The target is the chaperone modulatory protein CbpM from Gammaproteobacteria.

Target sequence: MMSTLVRITVSEFCEQEGLSRRTVAELVECDVARPLNEGSAADWQFDATGVHWMKRAIRLQRDFELDWVTVATMIDLLRQRERLLKENQNLRRQLGRFLKSEEH

Starting nanobody, numbered sequentially along the chain: QVQLVESGGGLVQAGGSLRLSCAVSGRTFSDYWYGWFRQAPGKEREFVAGISGRSGFSYVADSAKGRFTISRDNAKNSVYLQMDSLKPEDTALYYCAAVKSGVSGDGDSASAYQYWGQGTQVTVSS

This is the structural model for those sequences.
Amino acid sequence: MMSTLVRITVSEFCEQEGLSRRTVAELVECDVARPLNEGSAADWQFDATGVHWMKRAIRLQRDFELDWVTVATMIDLLRQRERLLKENQNLRRQLGRFLKSEEH
Amino acid sequence: QVQLVESGGGLVQAGGSLRLSCAVSGRTFSDYWYGWFRQAPGKEREFVAGISGRSGFSYVADSAKGRFTISRDNAKNSVYLQMDSLKPEDTALYYCAAVKSGVSGDGDSASAYQYWGQGTQVTVSS
């Protein structure tokens, strides 16, 4: 029975994106992505979230010719922005329900 | 300047083992990625294994998978390559190399590494 989770190995990701294993290991070391499994870097697997952030990091590096430390900082800020936007949206929904109930 | 000095090469029979060492000096050991490369006569330098000085994250080339293990010892400022189940095709001059961590655009190619040792010869006889 095949798993419904989408996973990609470090080797598959490197082949797909034309990257070295060192590049992926640098992204993990800088906390851009976290492998699903512990152990050797050769056996790392990533889920869709990890792939998403690694691909964004690679695009930032290509667009701005930045080192990985700088890219990782930008990724951290983008994650914070996405988290805050989601929280703002949730709070606005909660406030809207509250304000409607007060019209009674 | 990072200086790299390899040692531990020699002559060994097929199926044997060798442990290569790379003594690192000149800069903070943990700020660099280290790689082992090898060059057989008439061939280009080939990536063998890499390791982060900071985290110890490591990987080996497909040709070395299951046979070679890279490790490091921050206290001794050293990188090691344990080579088991050696084959005649492993015969080559083995180089230790370093590149500053966080440098982008790098591959596993020799051109991605900034500093190089002089090499240590490994010869595997039939």

All structures and outcomes here are computational predictions, judged at the binding interface, and none is measured.

Consider S101T/Y113R, both in CDR3. Relative to the starting design, the predicted affinity is greatly lowered. Before the edits, binder Ser101 only grazes target Glu26, and binder Tyr113 only grazes target Arg22. Afterwards the binder cannot be placed with confidence. A new positive charge near Arg22 could be repulsive, or a branched threonine could disturb the loop, but the two effects cannot be separated. The starting sequence remains the working design.

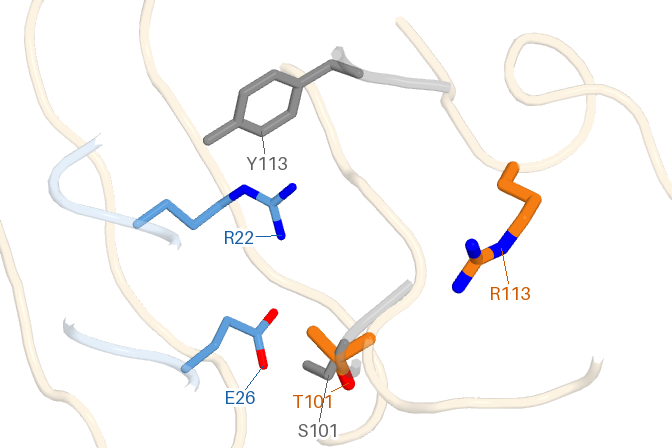
S101T/Y113R is laid onto the earlier design's pose, with old side chains in gray, new ones in orange, and target Arg22 and Glu26 in blue. Dashes in these pictures mark polar contacts in a single prediction; the discussion ignores those that don't recur across predictions.

V103I, in CDR3, is predicted to be roughly binding-neutral. Binder Val103 lightly touches target Arg22, Glu26 and Trp68, while Ile103 makes a backbone hydrogen bond to Arg22. That bond does not use the larger side chain, which apparently finds no useful extra packing. The working design keeps Val103.

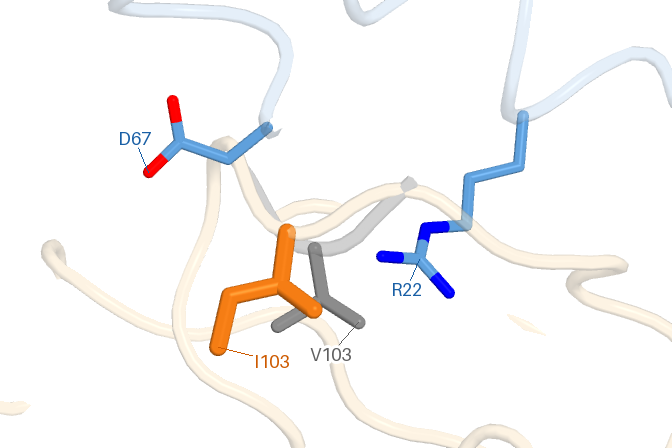
V103I is shown with target Arg22 and Asp67.

For the D106N variant, the predicted strength of binding grows. Binder Asp106, in CDR3, sits at the fringe of target Ser20, Arg22 and Thr23, and Asn106 has no stable contact of its own. The additions come elsewhere, as binder Tyr59 and Asp108 each gain a hydrogen bond to target Ser20. Removing a charge while keeping the side chain's shape may let the loop settle differently, perhaps by easing repulsion with Asp108. D106N enters the working design.

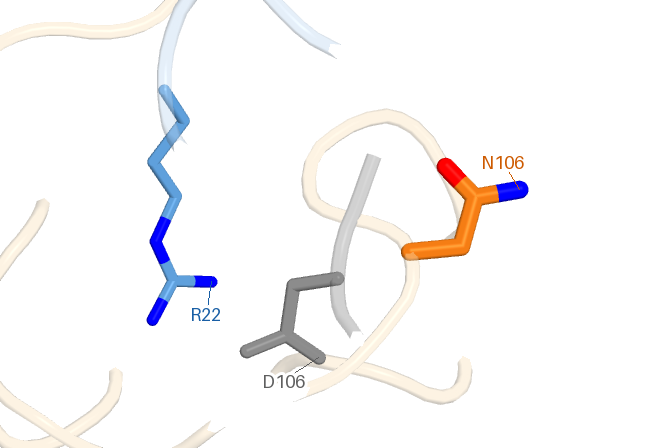
D106N is shown with target Arg22.

Consider S58T, in CDR2. Relative to the working design, the computed affinity is lowered. Neither serine nor threonine holds a steady contact with the target here, yet the hydrogen bonds from binder Tyr59 and Asp108 to target Ser20 disappear. The cost seems indirect, with the added methyl group possibly shifting the neighbouring tyrosine. The edit is set aside.

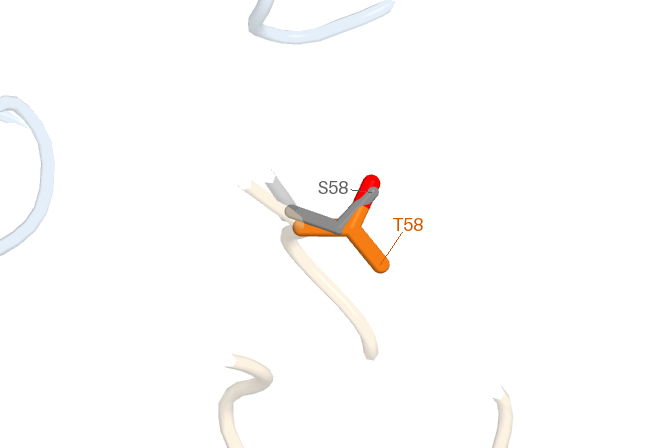
S58T is shown, with no target residue near enough to draw.

S101A is a predicted loss for binding. Binder Ser101 brushes target Glu26 and Glu29, whereas Ala101 brushes only Glu26, and binder Tyr59 loses its hydrogen bond to target Ser20. A small hydroxyl group may suit this acidic surface or help shape CDR3, although such faint contacts explain little by themselves. Ser101 stays.

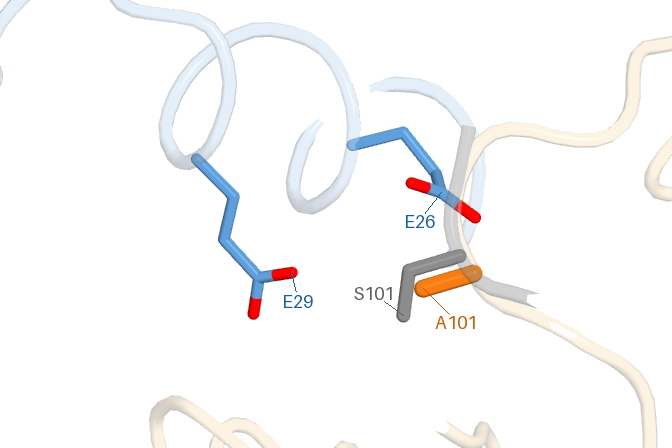
S101A is shown with target Glu26 and Glu29.

For the S104G variant, the modelled strength of binding shrinks. Binder Ser104, in CDR3, hydrogen-bonds to target Gln61 and the backbone of Leu66, and rests against Gln61 and Trp68. Glycine, with no side chain, only skims target Arg22 and Trp68. The bonds from binder Tyr59 and Asp108 to target Ser20 also go. Lost contact and a more flexible loop are both plausible costs, and the working design is unchanged.

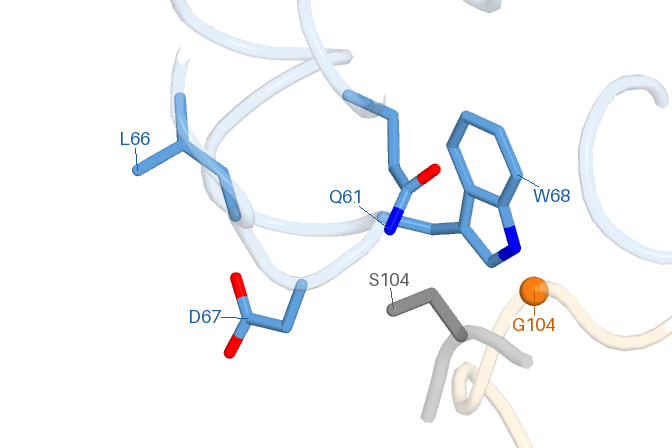
S104G is shown with target Gln61, Leu66, Asp67 and Trp68.

Consider S58T/Y59D, in CDR2. The predicted affinity rises above that of the working design. Binder Tyr59 lies against target Arg21 and Arg22 and hydrogen-bonds to Ser20. Asp59 instead packs against Arg21 and forms a salt bridge with it, while binder position 58, previously out of contact, gains a backbone hydrogen bond to the same arginine.

The rest of the interface adjusts. Binder Val99 now meets target Arg22, and binder Gly105 and Gly107 make backbone hydrogen bonds to target Arg22 and Ser20, respectively. In exchange, binder Trp33 leaves target Ala25, binder Phe57 leaves target Ala41, and binder Ser104 releases the backbone of target Leu66. Since S58T alone is unfavourable, the new charge pair is the likelier source of the gain, though the edits may cooperate. Both are carried forward.

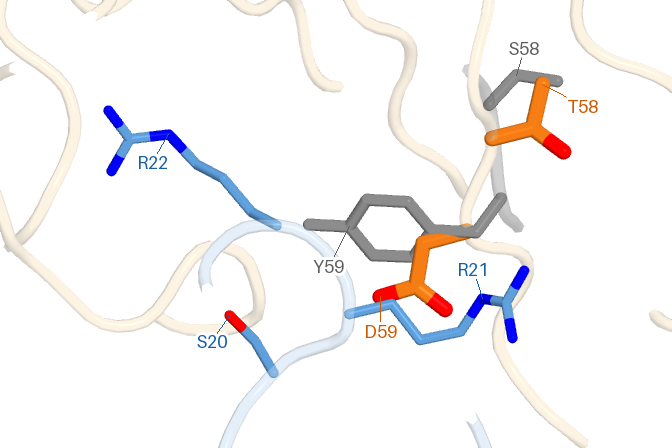
S58T/Y59D is shown with target Ser20, Arg21 and Arg22.

S101G is a large loss for predicted binding. Binder Ser101 makes only glancing contact with target Arg22, Glu26 and Glu29, but the glycine variant has no reliable binding pose. Those contacts do not account for so large an effect. Together with the alanine result, it suggests that serine supports the shape of CDR3, which glycine would loosen further. The edit is dropped.

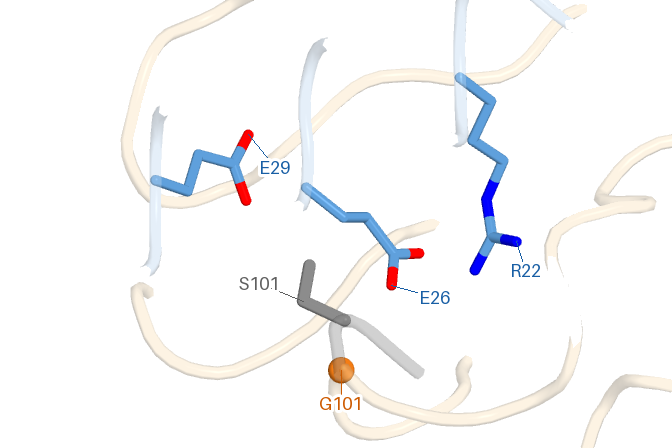
S101G is shown with target Arg22, Glu26 and Glu29.

For the S101P/S104K variant, the expected strength of binding shrinks sharply. In the working design, binder Ser101 lies lightly along the target helix bearing Glu26, and binder Ser104 hydrogen-bonds to target Gln61 and packs against Gln61 and Trp68. The variant's placement is too uncertain to assign new contacts. Proline may bend the loop unfavourably, or the long, charged lysine may fit poorly, but neither can be singled out. Neither edit is kept.

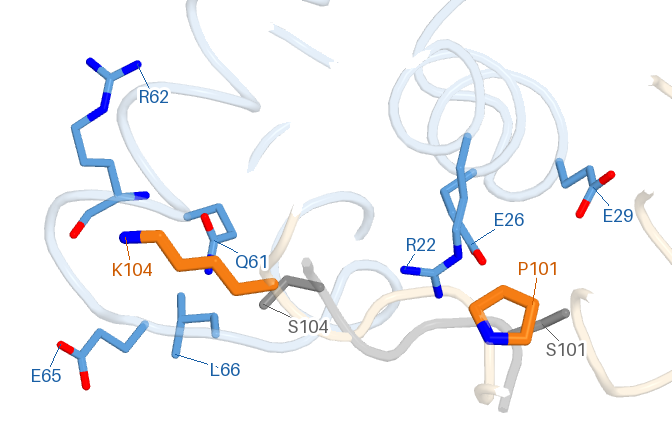
S101P/S104K is laid onto the earlier design's pose, among target residues including Arg22, Glu26, Glu29, Gln61 and Leu66.

Consider F57Y/S104T. Relative to the working design, the computed affinity is much lower. Binder Phe57, in CDR2, nestles against target Val10, Arg21, Ala25 and Trp44, while binder Ser104 engages target Gln61 and Trp68. No trustworthy pose emerges for the variant. Tyrosine could push a hydroxyl into a largely nonpolar patch, and threonine could crowd CDR3, so either or both may be responsible. The working design stands.

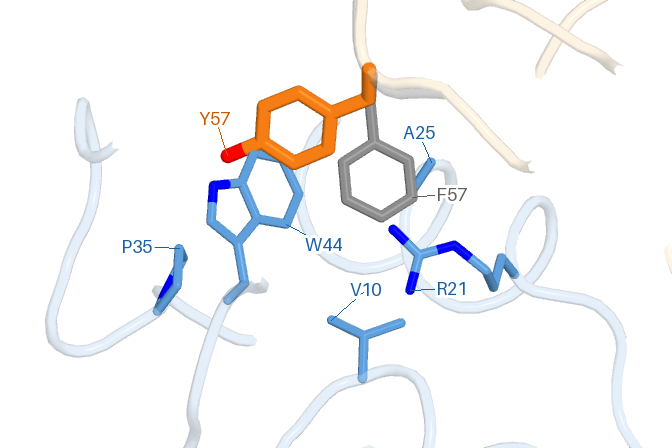
F57Y is laid onto the earlier design's pose, with target Val10, Arg21, Ala25, Pro35 and Trp44.

S104P is a predicted gain for binding. The binder gives up the serine's hydrogen bond to target Gln61, but Pro104 keeps the packing against Gln61 and Trp68 and extends it to Asp67. The hydroxyl therefore appears dispensable. A compact ring may both fit this surface and restrain the loop, which would also explain why glycine fares poorly. S104P joins the working design.

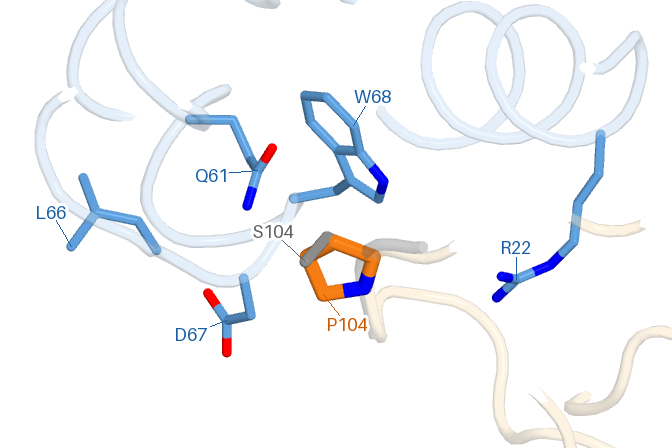
S104P is shown with target Arg22, Gln61, Leu66, Asp67 and Trp68.

For the R54Y/D108Q variant, the modelled strength of binding persists at about the same level. In CDR2, binder Tyr54 leans on target Glu29 as Arg54 does. In CDR3, binder Gln108 remains at the edge of target Ser20, like Asp108. Neither original residue forms a salt bridge with the target, which may be why both charges can go, although opposing effects could also cancel. The edits are not adopted.

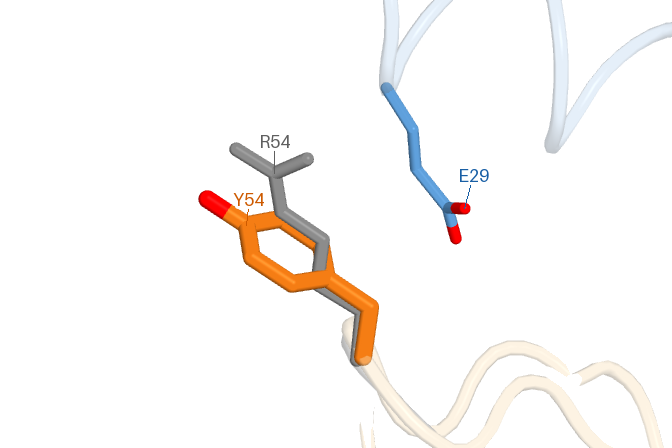
R54Y is shown with target Glu29.

Consider P104F. The predicted affinity falls below that of the working design. Binder Phe104 still packs against target Gln61 and Trp68 but lacks the proline's contact with Asp67. New packing between binder Asn106 and target Ser20 evidently does not compensate. Compact shape and backbone restraint seem to matter more here than hydrophobic bulk, and Pro104 stays.

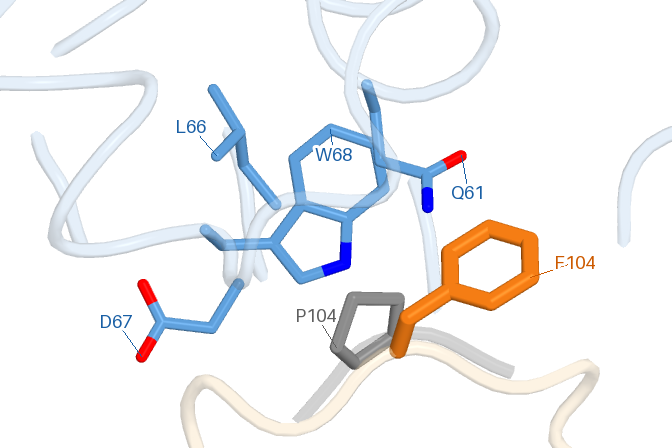
P104F is shown with target Gln61, Leu66, Asp67 and Trp68.

D59E is a loss for computed binding. Binder Glu59 lies against target Ser20 and Arg21 and hydrogen-bonds to the backbones of Arg21 and Arg22, but the salt bridge made by Asp59 is gone. Target Arg22 also loses its packing with binder Val99 and its hydrogen bond to the backbone of binder Lys100. The charge is unchanged, so the extra methylene probably carries the carboxylate past its best position. Asp59 is retained.

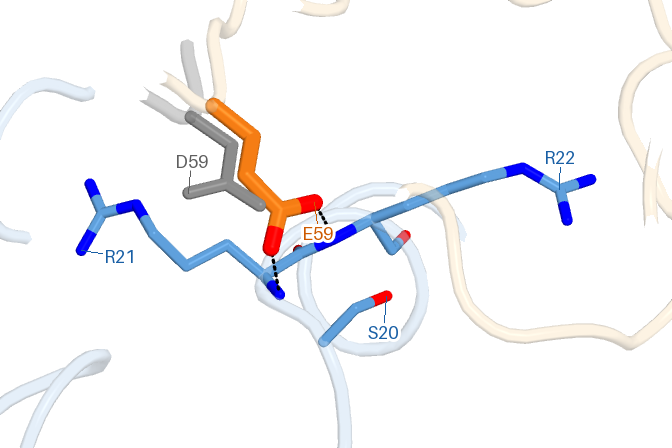
D59E is shown with target Ser20, Arg21 and Arg22.

For the D59Y variant, the predicted strength of binding shrinks greatly. The restored tyrosine still touches target Arg21 but cannot form a salt bridge. Binder Thr58 loses its backbone bond to Arg21, binder Phe57 parts from target Val10, and binder Val99 parts from target Arg22. Because Thr58 remains, this reversal isolates the value of Asp59 and suggests that its charge pair helps seat the surrounding interface. The working design keeps the aspartate.

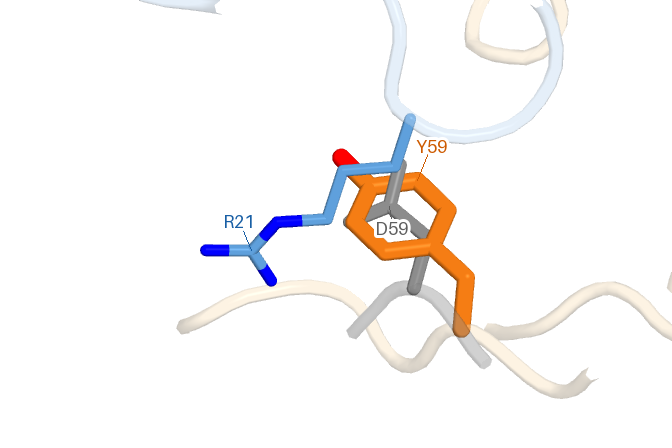
D59Y is shown with target Arg21.

Consider W33R, in CDR1. Relative to the working design, the expected affinity is steeply lowered. Binder Trp33 lies against target Arg22, and with arginine in its place the complex cannot be modelled confidently. An aromatic ring is a good partner for an arginine side chain, so the edit probably trades useful packing for repulsion between like charges. Trp33 stays.

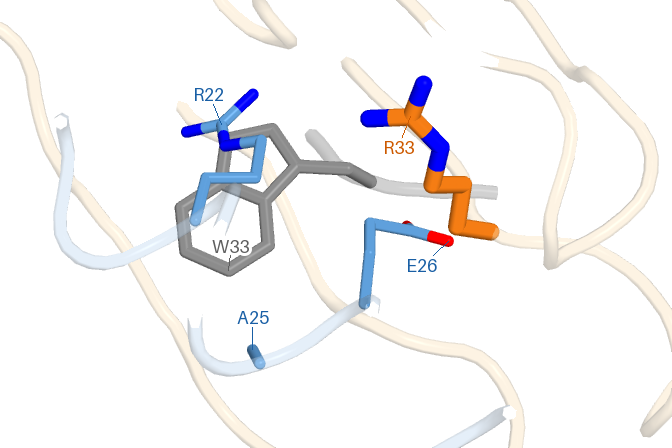
W33R is shown with target Arg22, Ala25 and Glu26.

The best design overall carries S58T/Y59D/S104P/D106N. It is predicted to bind far better than the starting nanobody, and its interface is modelled with confidence.

Final sequence: QVQLVESGGGLVQAGGSLRLSCAVSGRTFSDYWYGWFRQAPGKEREFVAGISGRSGFTDVADSAKGRFTISRDNAKNSVYLQMDSLKPEDTALYYCAAVKSGVPGNGDSASAYQYWGQGTQVTVSS

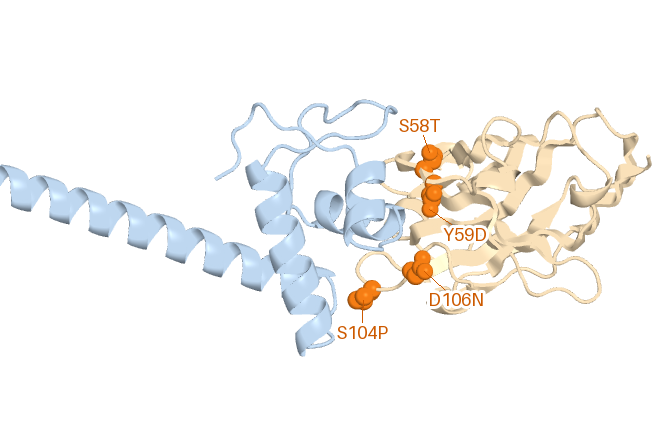
The whole final complex is shown with the target in pale blue, the binder in pale orange, and side chains that differ from the start as orange spheres.

The predictions favor a binder that engages both Arg21 and Arg22 of the target. Arg21 is best served by a short acidic side chain, binder Asp59, supported by the backbone of Thr58, a threonine that is favourable only in combination with that aspartate. Target Arg22 packs against the binder's aromatic Trp33 and nonpolar Val99 and hydrogen-bonds to the CDR3 backbone at Lys100, Val103 and Gly105. Nearby, binder Phe57 covers the nonpolar patch of target Val10, Ala25 and Trp44.

In CDR3, the preferred residues are serine at 101, a compact proline at 104 against target Gln61, Asp67 and Trp68, and a neutral asparagine at 106. Further hydrogen bonds, untested by edits, link binder Ser52 and Ser55 to target Glu29, binder Gly102 to target Glu26 and Trp68, and binder Gly107 to target Ser20. Binder positions 54, 103 and 108 tolerate the edits tried without benefit. The predictions argue against arginine at 33, glutamate or tyrosine at 59, trimming Ser101 to alanine or glycine, and either flexible glycine or bulky phenylalanine at 104.